Scientist: The target is a YabP/YqfC family sporulation protein from Oscillospiraceae: MKRKIKQKIKETLAFPAEVIMDSPKIVLEANYNVWIENYIGIIEYSDKEVKVNTADFIVKITGESLLMDFVTNEDLSISGKITSVVYE

The starting nanobody, numbered sequentially along its chain, is: EVQLVESGGGLVQPGGSLRLSCAASGYISSFGLVGWYRQAPGKGREFVAAIINGDQLFYADSVKGRFTISRDNSKNTVYLQMNSLRAEDTAVYYCAALARGSSSGQYWGQGTQVTVSS

The two are predicted to dock like this:
């Protein structure tokens, strides 16, 4: 999990764990792509709705023909016809 | 390169069961996503089920409680157990895999026909 990795690096550098906060970075390209960096996990995945958990909030992406382009431990990308992005 | 081969489709009565298999061949690494999509005649391809990041399972609302996705890593195979089948499940079922990394491609099988009719 990204938070564990950041916490290990912080501990190696002798910083308190609470000082490093991995807020998500969310990039929209028009209405056809969402890229999310620093996510915790995926709560829901379908061609109409994708929910992504982050340190700060849940990102809910609604649309049609939603498809994951890639998913790694660090980031993910979703393409399709995006109709809304809501923070919950 | 990864090649995906589906099997296990066929004709089945309503209420029946089928198990689909998706065997991966060629060079294989960890997939970011493996899953099943389906396409009925005259309709677009729709999501059925997926395993994401190796252990997270997701299902379309229309199949929750009836279908189970699973995998056998020793055989590089993904399964879809389909129970309580209905006529609306009739479709060509495709296995899909998304290799890890932002430069990775998507891999799709040729599809296997599932027909549910009385």
């Amino acid at each position: 999990m990204k938070r564990k990795i950041k916490q290990k690096i912080k501990e190696t550098l002798a910083f308190p764990a609470e000082v490093i906060m991995d807020s998500p970075k969310i990039v929209l390209e028009a209405n056809y792509n969402v890229w999310i960096e620093n996510y915790i996990g995926i709560i829901e995945y379908s061609d109409k709705e994708v929910k992504v958990n982050t340190a700060d909030f849940i990102v809910k992406i609604t649309g049609e023909s939603l498809l994951m382009d890639f998913v790694t431990n660090e980031d993910l990308s979703i393409s399709g016809k995006i109709t809304s992005v809501v923070y919950e | 390169e990864v090649q995906l081969v589906e099997s296990g489709g066929g004709l089945v009565q309503p209420g029946g069961s089928l198990r689909l298999s998706c065997a991966a061949s060629g060079y294989i690494s960890s997939f970011g996503l493996v899953g099943w999509y389906r396409q009925a005649p005259g309709k677009g391809r729709e999501f059925v089920a997926a395993i994401i990041n190796g252990d997270q399972l997701f299902y379309a609302d229309s199949v929750k409680g009836r279908f189970t996705i699973s995998r056998d890593n020793s055989k590089n195979t993904v399964y879809l157990q389909m129970n309580s089948l209905r006529a609306e499940d009739t479709a060509v079922y495709y296995c899909a895999a998304l290799a890890r990394g932002s430069s990775s491609g998507q891999y799709w099988g040729q599809g296997t026909q599932v027909t549910v009719s009385s």

Colleague: However plausible they seem, the structures and binding effects here are computed, not measured.

Scientist: The first trial is A50W, in the binder's CDR2. Would swapping the starting design for this variant improve binding?

Colleague: No, a setback is predicted. A50 only grazes target Y45, and with tryptophan there is no reliable pose. The bulky ring probably lacks room, so the starting design remains our template.

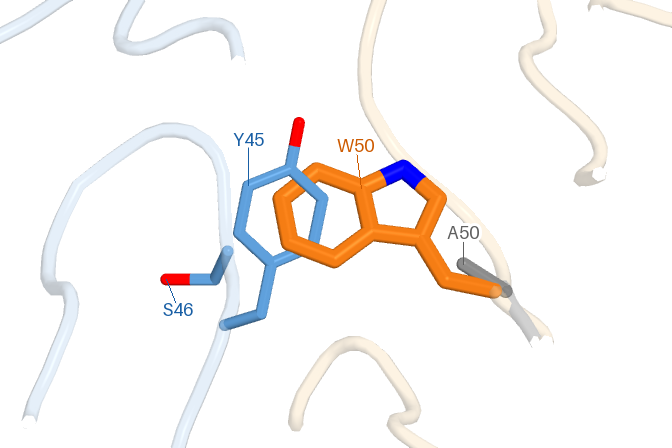
A50W overlaid on the earlier pose near target Y45 and S46, with the old side chain gray, the new one orange and target residues blue. Throughout, dashed lines are the polar contacts of just the one model drawn; the text goes by what most predictions agree on, which may be fewer bonds.

Scientist: Should I expect Y59A, also in CDR2, to boost binding?

Colleague: No, expect no real change. The tyrosine only brushes target E44, and alanine makes no lasting contact. Binder L98 loses its packing on target F70 at no apparent cost. We keep the template.

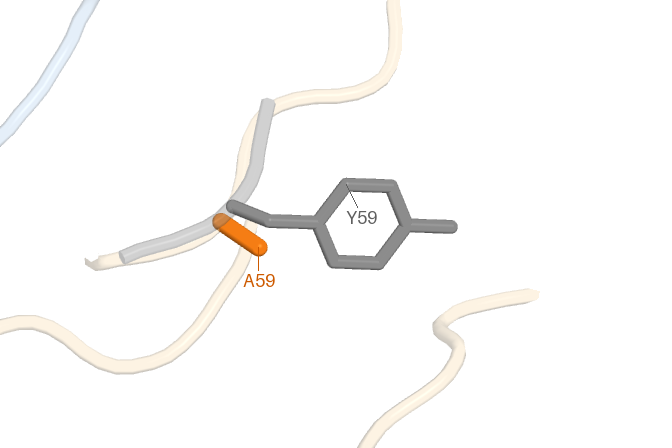
Y59A, with no target residue close enough to draw.

Scientist: Does N53L, in the same loop, impair binding?

Colleague: No, it greatly improves predicted binding. Asparagine hydrogen-bonds to target Y39, whereas leucine packs against target V71 and T72. Covering that nonpolar surface seems to outweigh losing both this bond and the one from binder Q56 to the backbone of target I42. N53L joins the template.

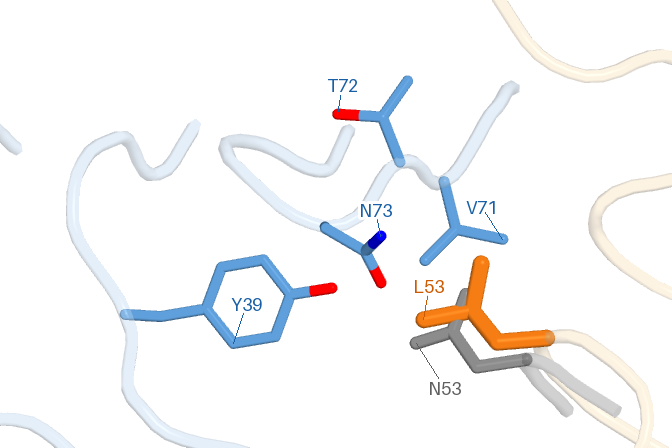
N53L beside target Y39, V71, T72 and N73.

Scientist: Suppose S102R is introduced into CDR3. What happens?

Colleague: Probably little change. Serine rests against target F70, while arginine finds no steady partner. That contact looks dispensable, and the edit is not kept.

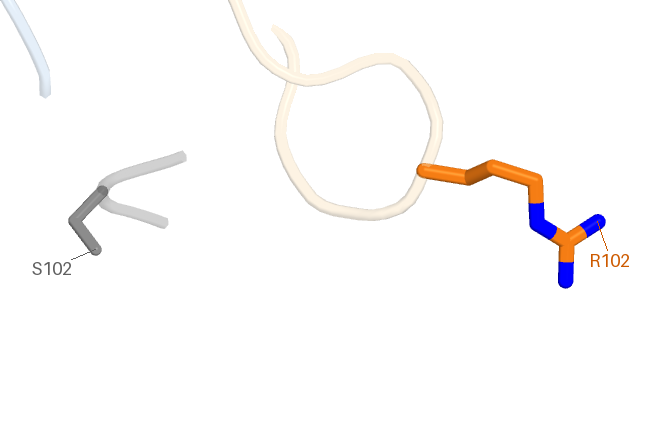
S102R, with the old binder overlaid on the new pose and no target residue near enough to draw.

Scientist: Is F58W, in CDR2, favourable or unfavourable?

Colleague: Strongly unfavourable, by prediction. Phenylalanine lies against target I42, E44 and Y45, along one strand. Tryptophan is also aromatic, but gives no trustworthy pose, perhaps because its larger ring fits poorly. F58 stays.

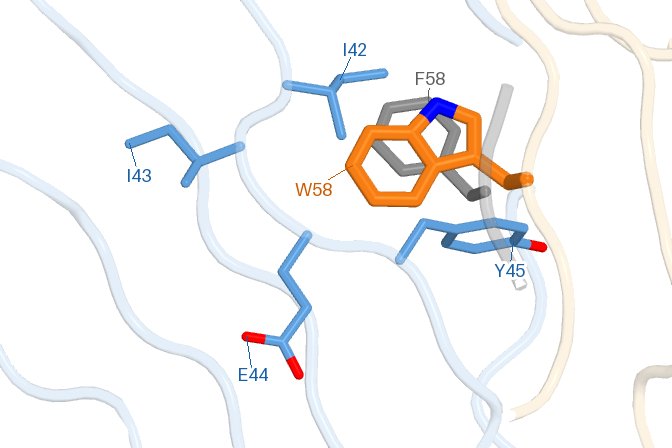
F58W beside target I42, I43, E44 and Y45.

Scientist: Would trading the template for the R100S variant, in CDR3, improve things?

Colleague: No, it is predicted to be a lateral change. Both residues make only glancing contact with target V71, so arginine's charge and length seem to add little. The template stands.

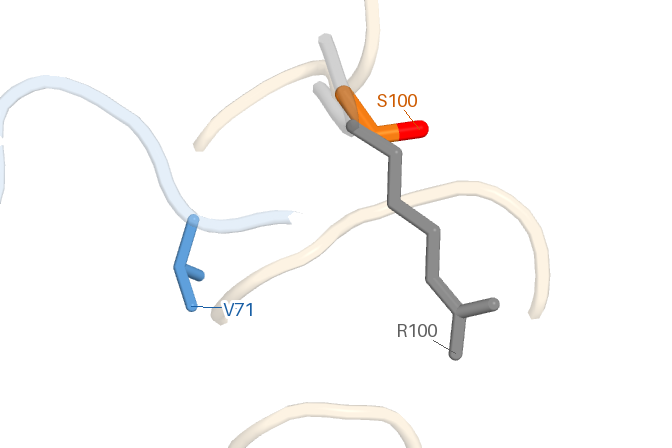
R100S near target V71, with the old binder overlaid on the new pose.

Scientist: Should I expect a boost from R100F?

Colleague: No, expect a steep decline. Arginine's light touch on target V71 gives way to an uncertain pose, which the contacts don't explain. Since serine is tolerated, I suspect the rigid, nonpolar ring rather than the lost charge. R100 stays.

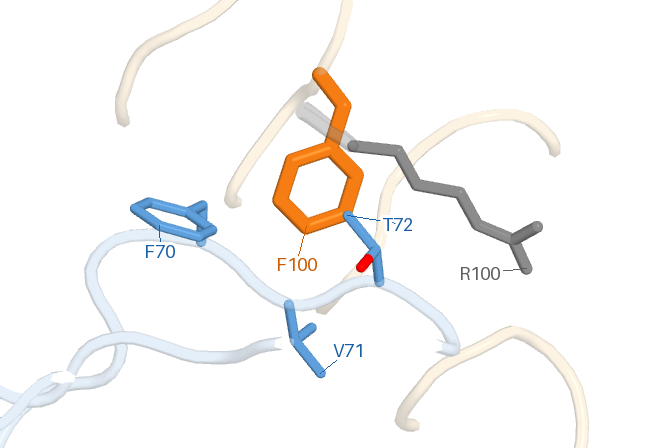
R100F overlaid on the earlier pose near target F70, V71 and T72.

Scientist: Does I52W, in CDR2, impair binding?

Colleague: Yes, predicted binding is badly impaired. Isoleucine packs on target I42, Y45 and V71. Tryptophan trades Y45 for target Y39, and binder L53 loses its hold on V71 and T72. Binder Q56 regains its backbone bond and binder L98 reaches V71, but apparently neither offsets the disturbed packing. We keep I52.

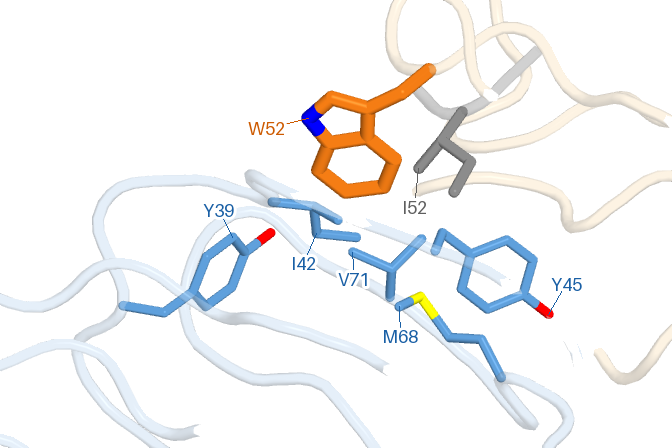
I52W among target Y39, I42, Y45, M68 and V71.

Scientist: Suppose we introduce F58N. What happens to binding?

Colleague: It probably weakens sharply. The ring's packing on target I42, E44 and Y45 gives way to no dependable pose. A small polar amide presumably cannot cover that surface, and the edit is dropped.

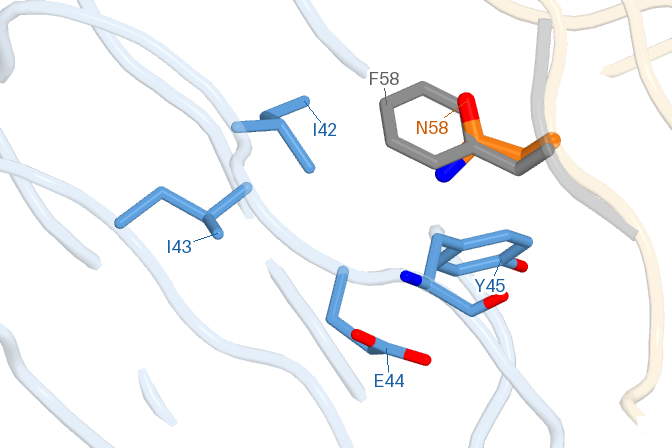
F58N overlaid on the earlier pose along target I42 to Y45.

Scientist: Is L33A, in CDR1, favourable or unfavourable?

Colleague: It is predicted to be very unfavourable. Leucine spans target Y45 and M68, and with alanine the pose becomes uncertain. A lone methyl likely leaves a gap between these hydrophobic side chains. L33 stays.

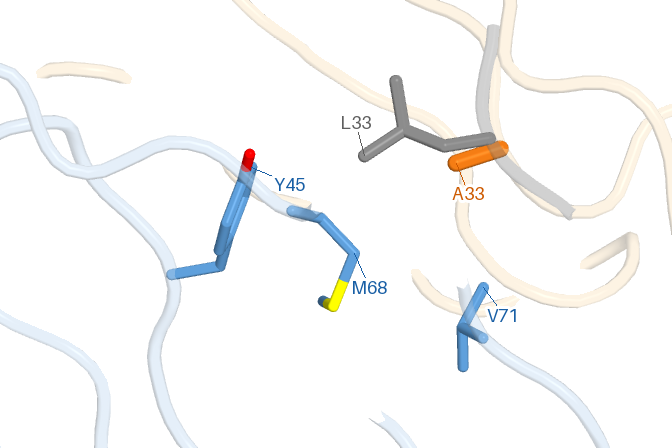
L33A near target Y45, M68 and V71.

Scientist: Would the F58L variant improve on the template?

Colleague: No, a major setback is predicted. Leucine is hydrophobic, yet no convincing pose replaces phenylalanine's contacts with target I42, E44 and Y45. Taken with tryptophan and asparagine, this suggests the site needs both the size and the flat shape of F58, which we retain.

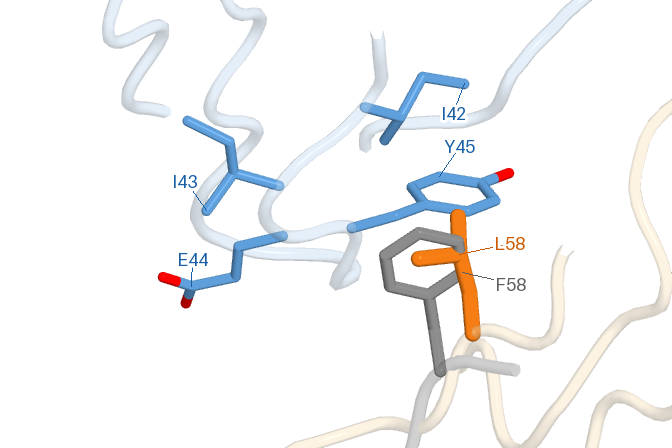
F58L beside target I42, I43, E44 and Y45.

Scientist: Should I expect A50W to boost binding now that the template carries N53L?

Colleague: No, expect a large decline. Here alanine packs directly on target Y45, and tryptophan again yields no reliable pose. Crowding remains the likely cause, so A50 stays.

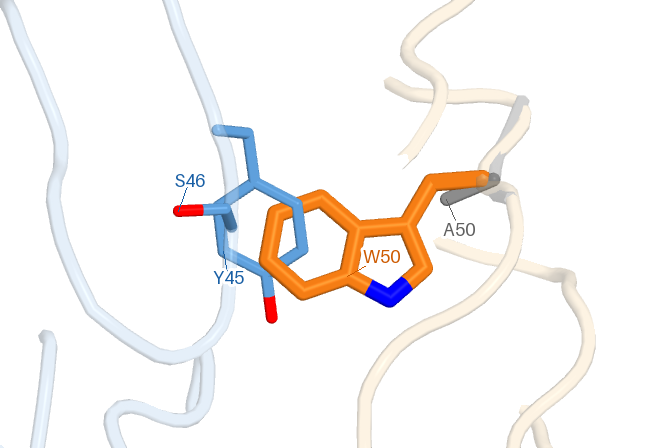
A50W overlaid on the template's pose near target Y45 and S46.

Scientist: Does G32N, in CDR1, impair binding?

Colleague: No, it improves predicted binding. Glycine scarcely reaches target V71, while asparagine packs against it and hydrogen-bonds to its backbone. The amide seems well placed to satisfy a backbone group there. Framework F47 of the binder also recovers a backbone hydrogen bond to target D47. G32N is carried forward alongside N53L.

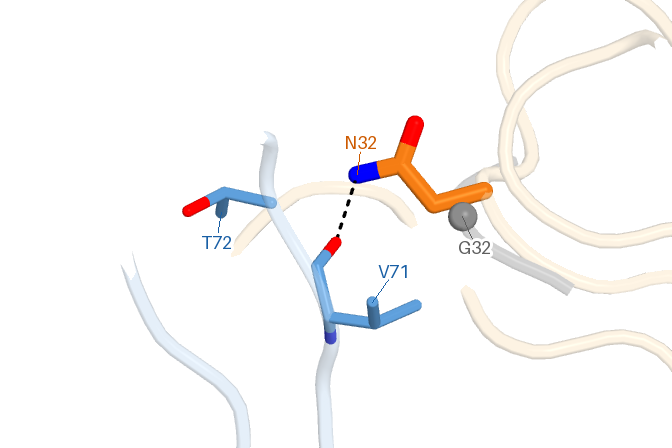
G32N beside target V71 and T72.

Scientist: Suppose L33N goes in next door. What happens?

Colleague: Binding probably weakens a great deal. Leucine's packing on target Y45 and M68 disappears, and the new asparagine takes over the packing and backbone bond that binder N32 had with target V71. Binder I52 also leaves target I42. Binder R100 gains contact with target F70 and a salt bridge to target D75, but these seem not to compensate. As with alanine, the missing hydrophobic bulk is the likely problem, so we keep leucine.

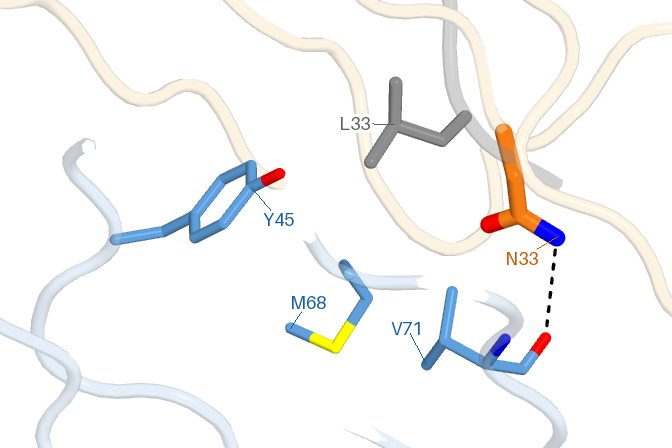
L33N near target Y45, M68 and V71.

Scientist: With N32 in the template, is I52W favourable or unfavourable?

Colleague: Again strongly unfavourable in the predictions. Tryptophan keeps target I42 and V71 but exchanges Y45 for Y39, and binder L53 comes away from V71 and T72, though binder Q56 regains its bond. The repeat suggests that a large ring disrupts its neighbour's packing. I52 stays.

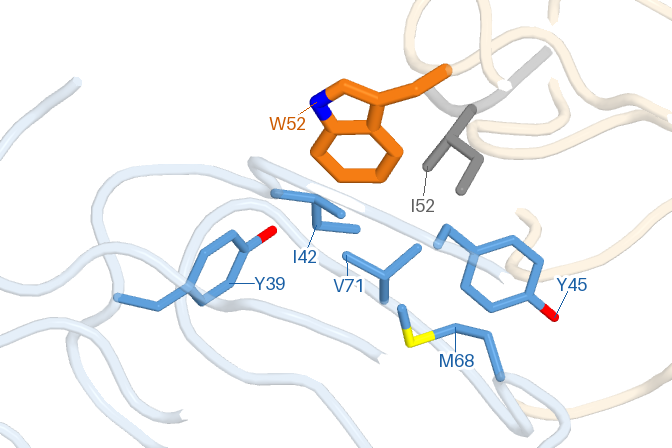
I52W amid target Y39, I42, Y45, M68 and V71.

Scientist: Would swapping the template for the L53A variant help?

Colleague: No, a large setback is predicted. Leucine covers target V71 and T72, while alanine holds no steady contact, even though binder Q56 bonds to the target I42 backbone again. So leucine's advantage over asparagine probably comes from its own packing, not just from removing a polar group. L53 stays.

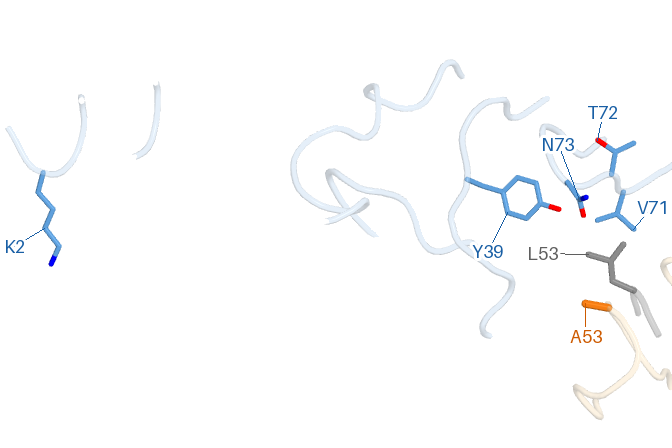
L53A with target Y39, V71, T72 and N73 nearby.

Scientist: Should I expect Q106P, in CDR3, to boost binding?

Colleague: Yes, a boost is likely. Glutamine only skims target L67, M68 and D69, whereas proline packs on L67. Its nonpolar ring suits a leucine partner and may also stiffen the loop. Q106P enters the template.

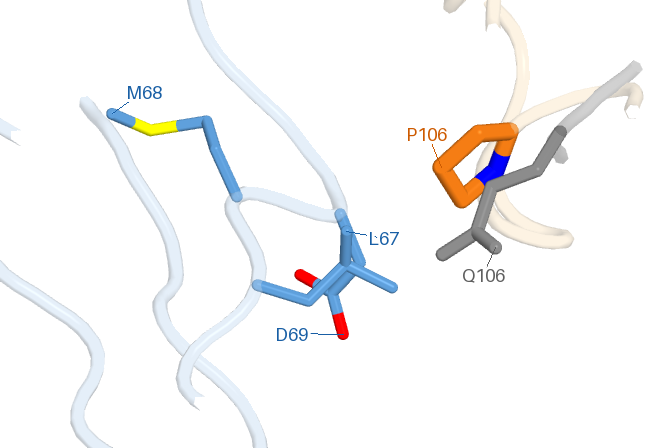
Q106P beside target L67, M68 and D69.

Scientist: Does A50M impair binding?

Colleague: Yes, predicted binding is impaired. Methionine packs on target Y45 as alanine does, but binder L33 loses its own contact with Y45, and binder F47 loses its backbone bond to target D47. Like tryptophan, it appears too big for the space, and it is not kept.

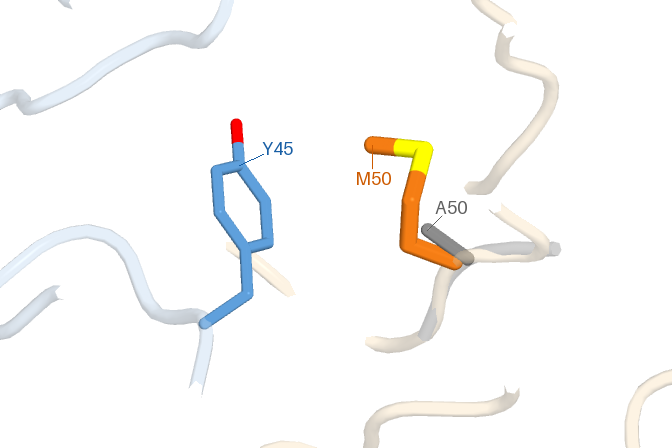
A50M against target Y45.

Scientist: Which design is best overall?

Colleague: The one carrying G32N/N53L/Q106P, which has a confidently modelled interface and is predicted to bind far better than the start.

Its sequence is: EVQLVESGGGLVQPGGSLRLSCAASGYISSFNLVGWYRQAPGKGREFVAAIILGDQLFYADSVKGRFTISRDNSKNTVYLQMNSLRAEDTAVYYCAALARGSSSGPYWGQGTQVTVSS

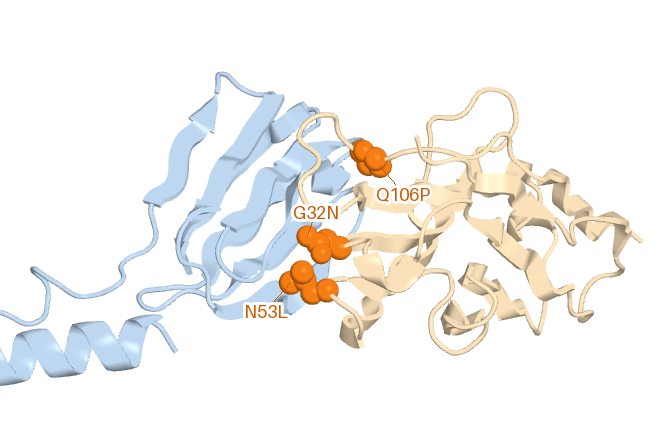
The final complex, with the target pale blue, the binder pale orange and the side chains from G32N/N53L/Q106P as orange spheres.

Scientist: What does this target want from a binder?

Colleague: The predictions favour closely fitted, mostly hydrophobic packing on the target's strands, around I42, Y45, L67, M68 and V71. On the binder, that means leucine at 33, a small alanine at 50, isoleucine at 52 and phenylalanine at 58, all meeting target Y45. They also favour leucine at 53 for target V71 and T72, asparagine at 32 for the V71 backbone, and proline at 106 for target L67.

Binder Y37, F47, L98 and W108 add contacts, and binder D61 sits near the like-charged target E44, but none of these is tested by an edit. Y59A, R100S and S102R make little predicted difference. The changes to avoid are bulk at binder positions 50 and 52, small or polar residues at 33 and 53, phenylalanine at 100, and tryptophan, leucine or asparagine at 58.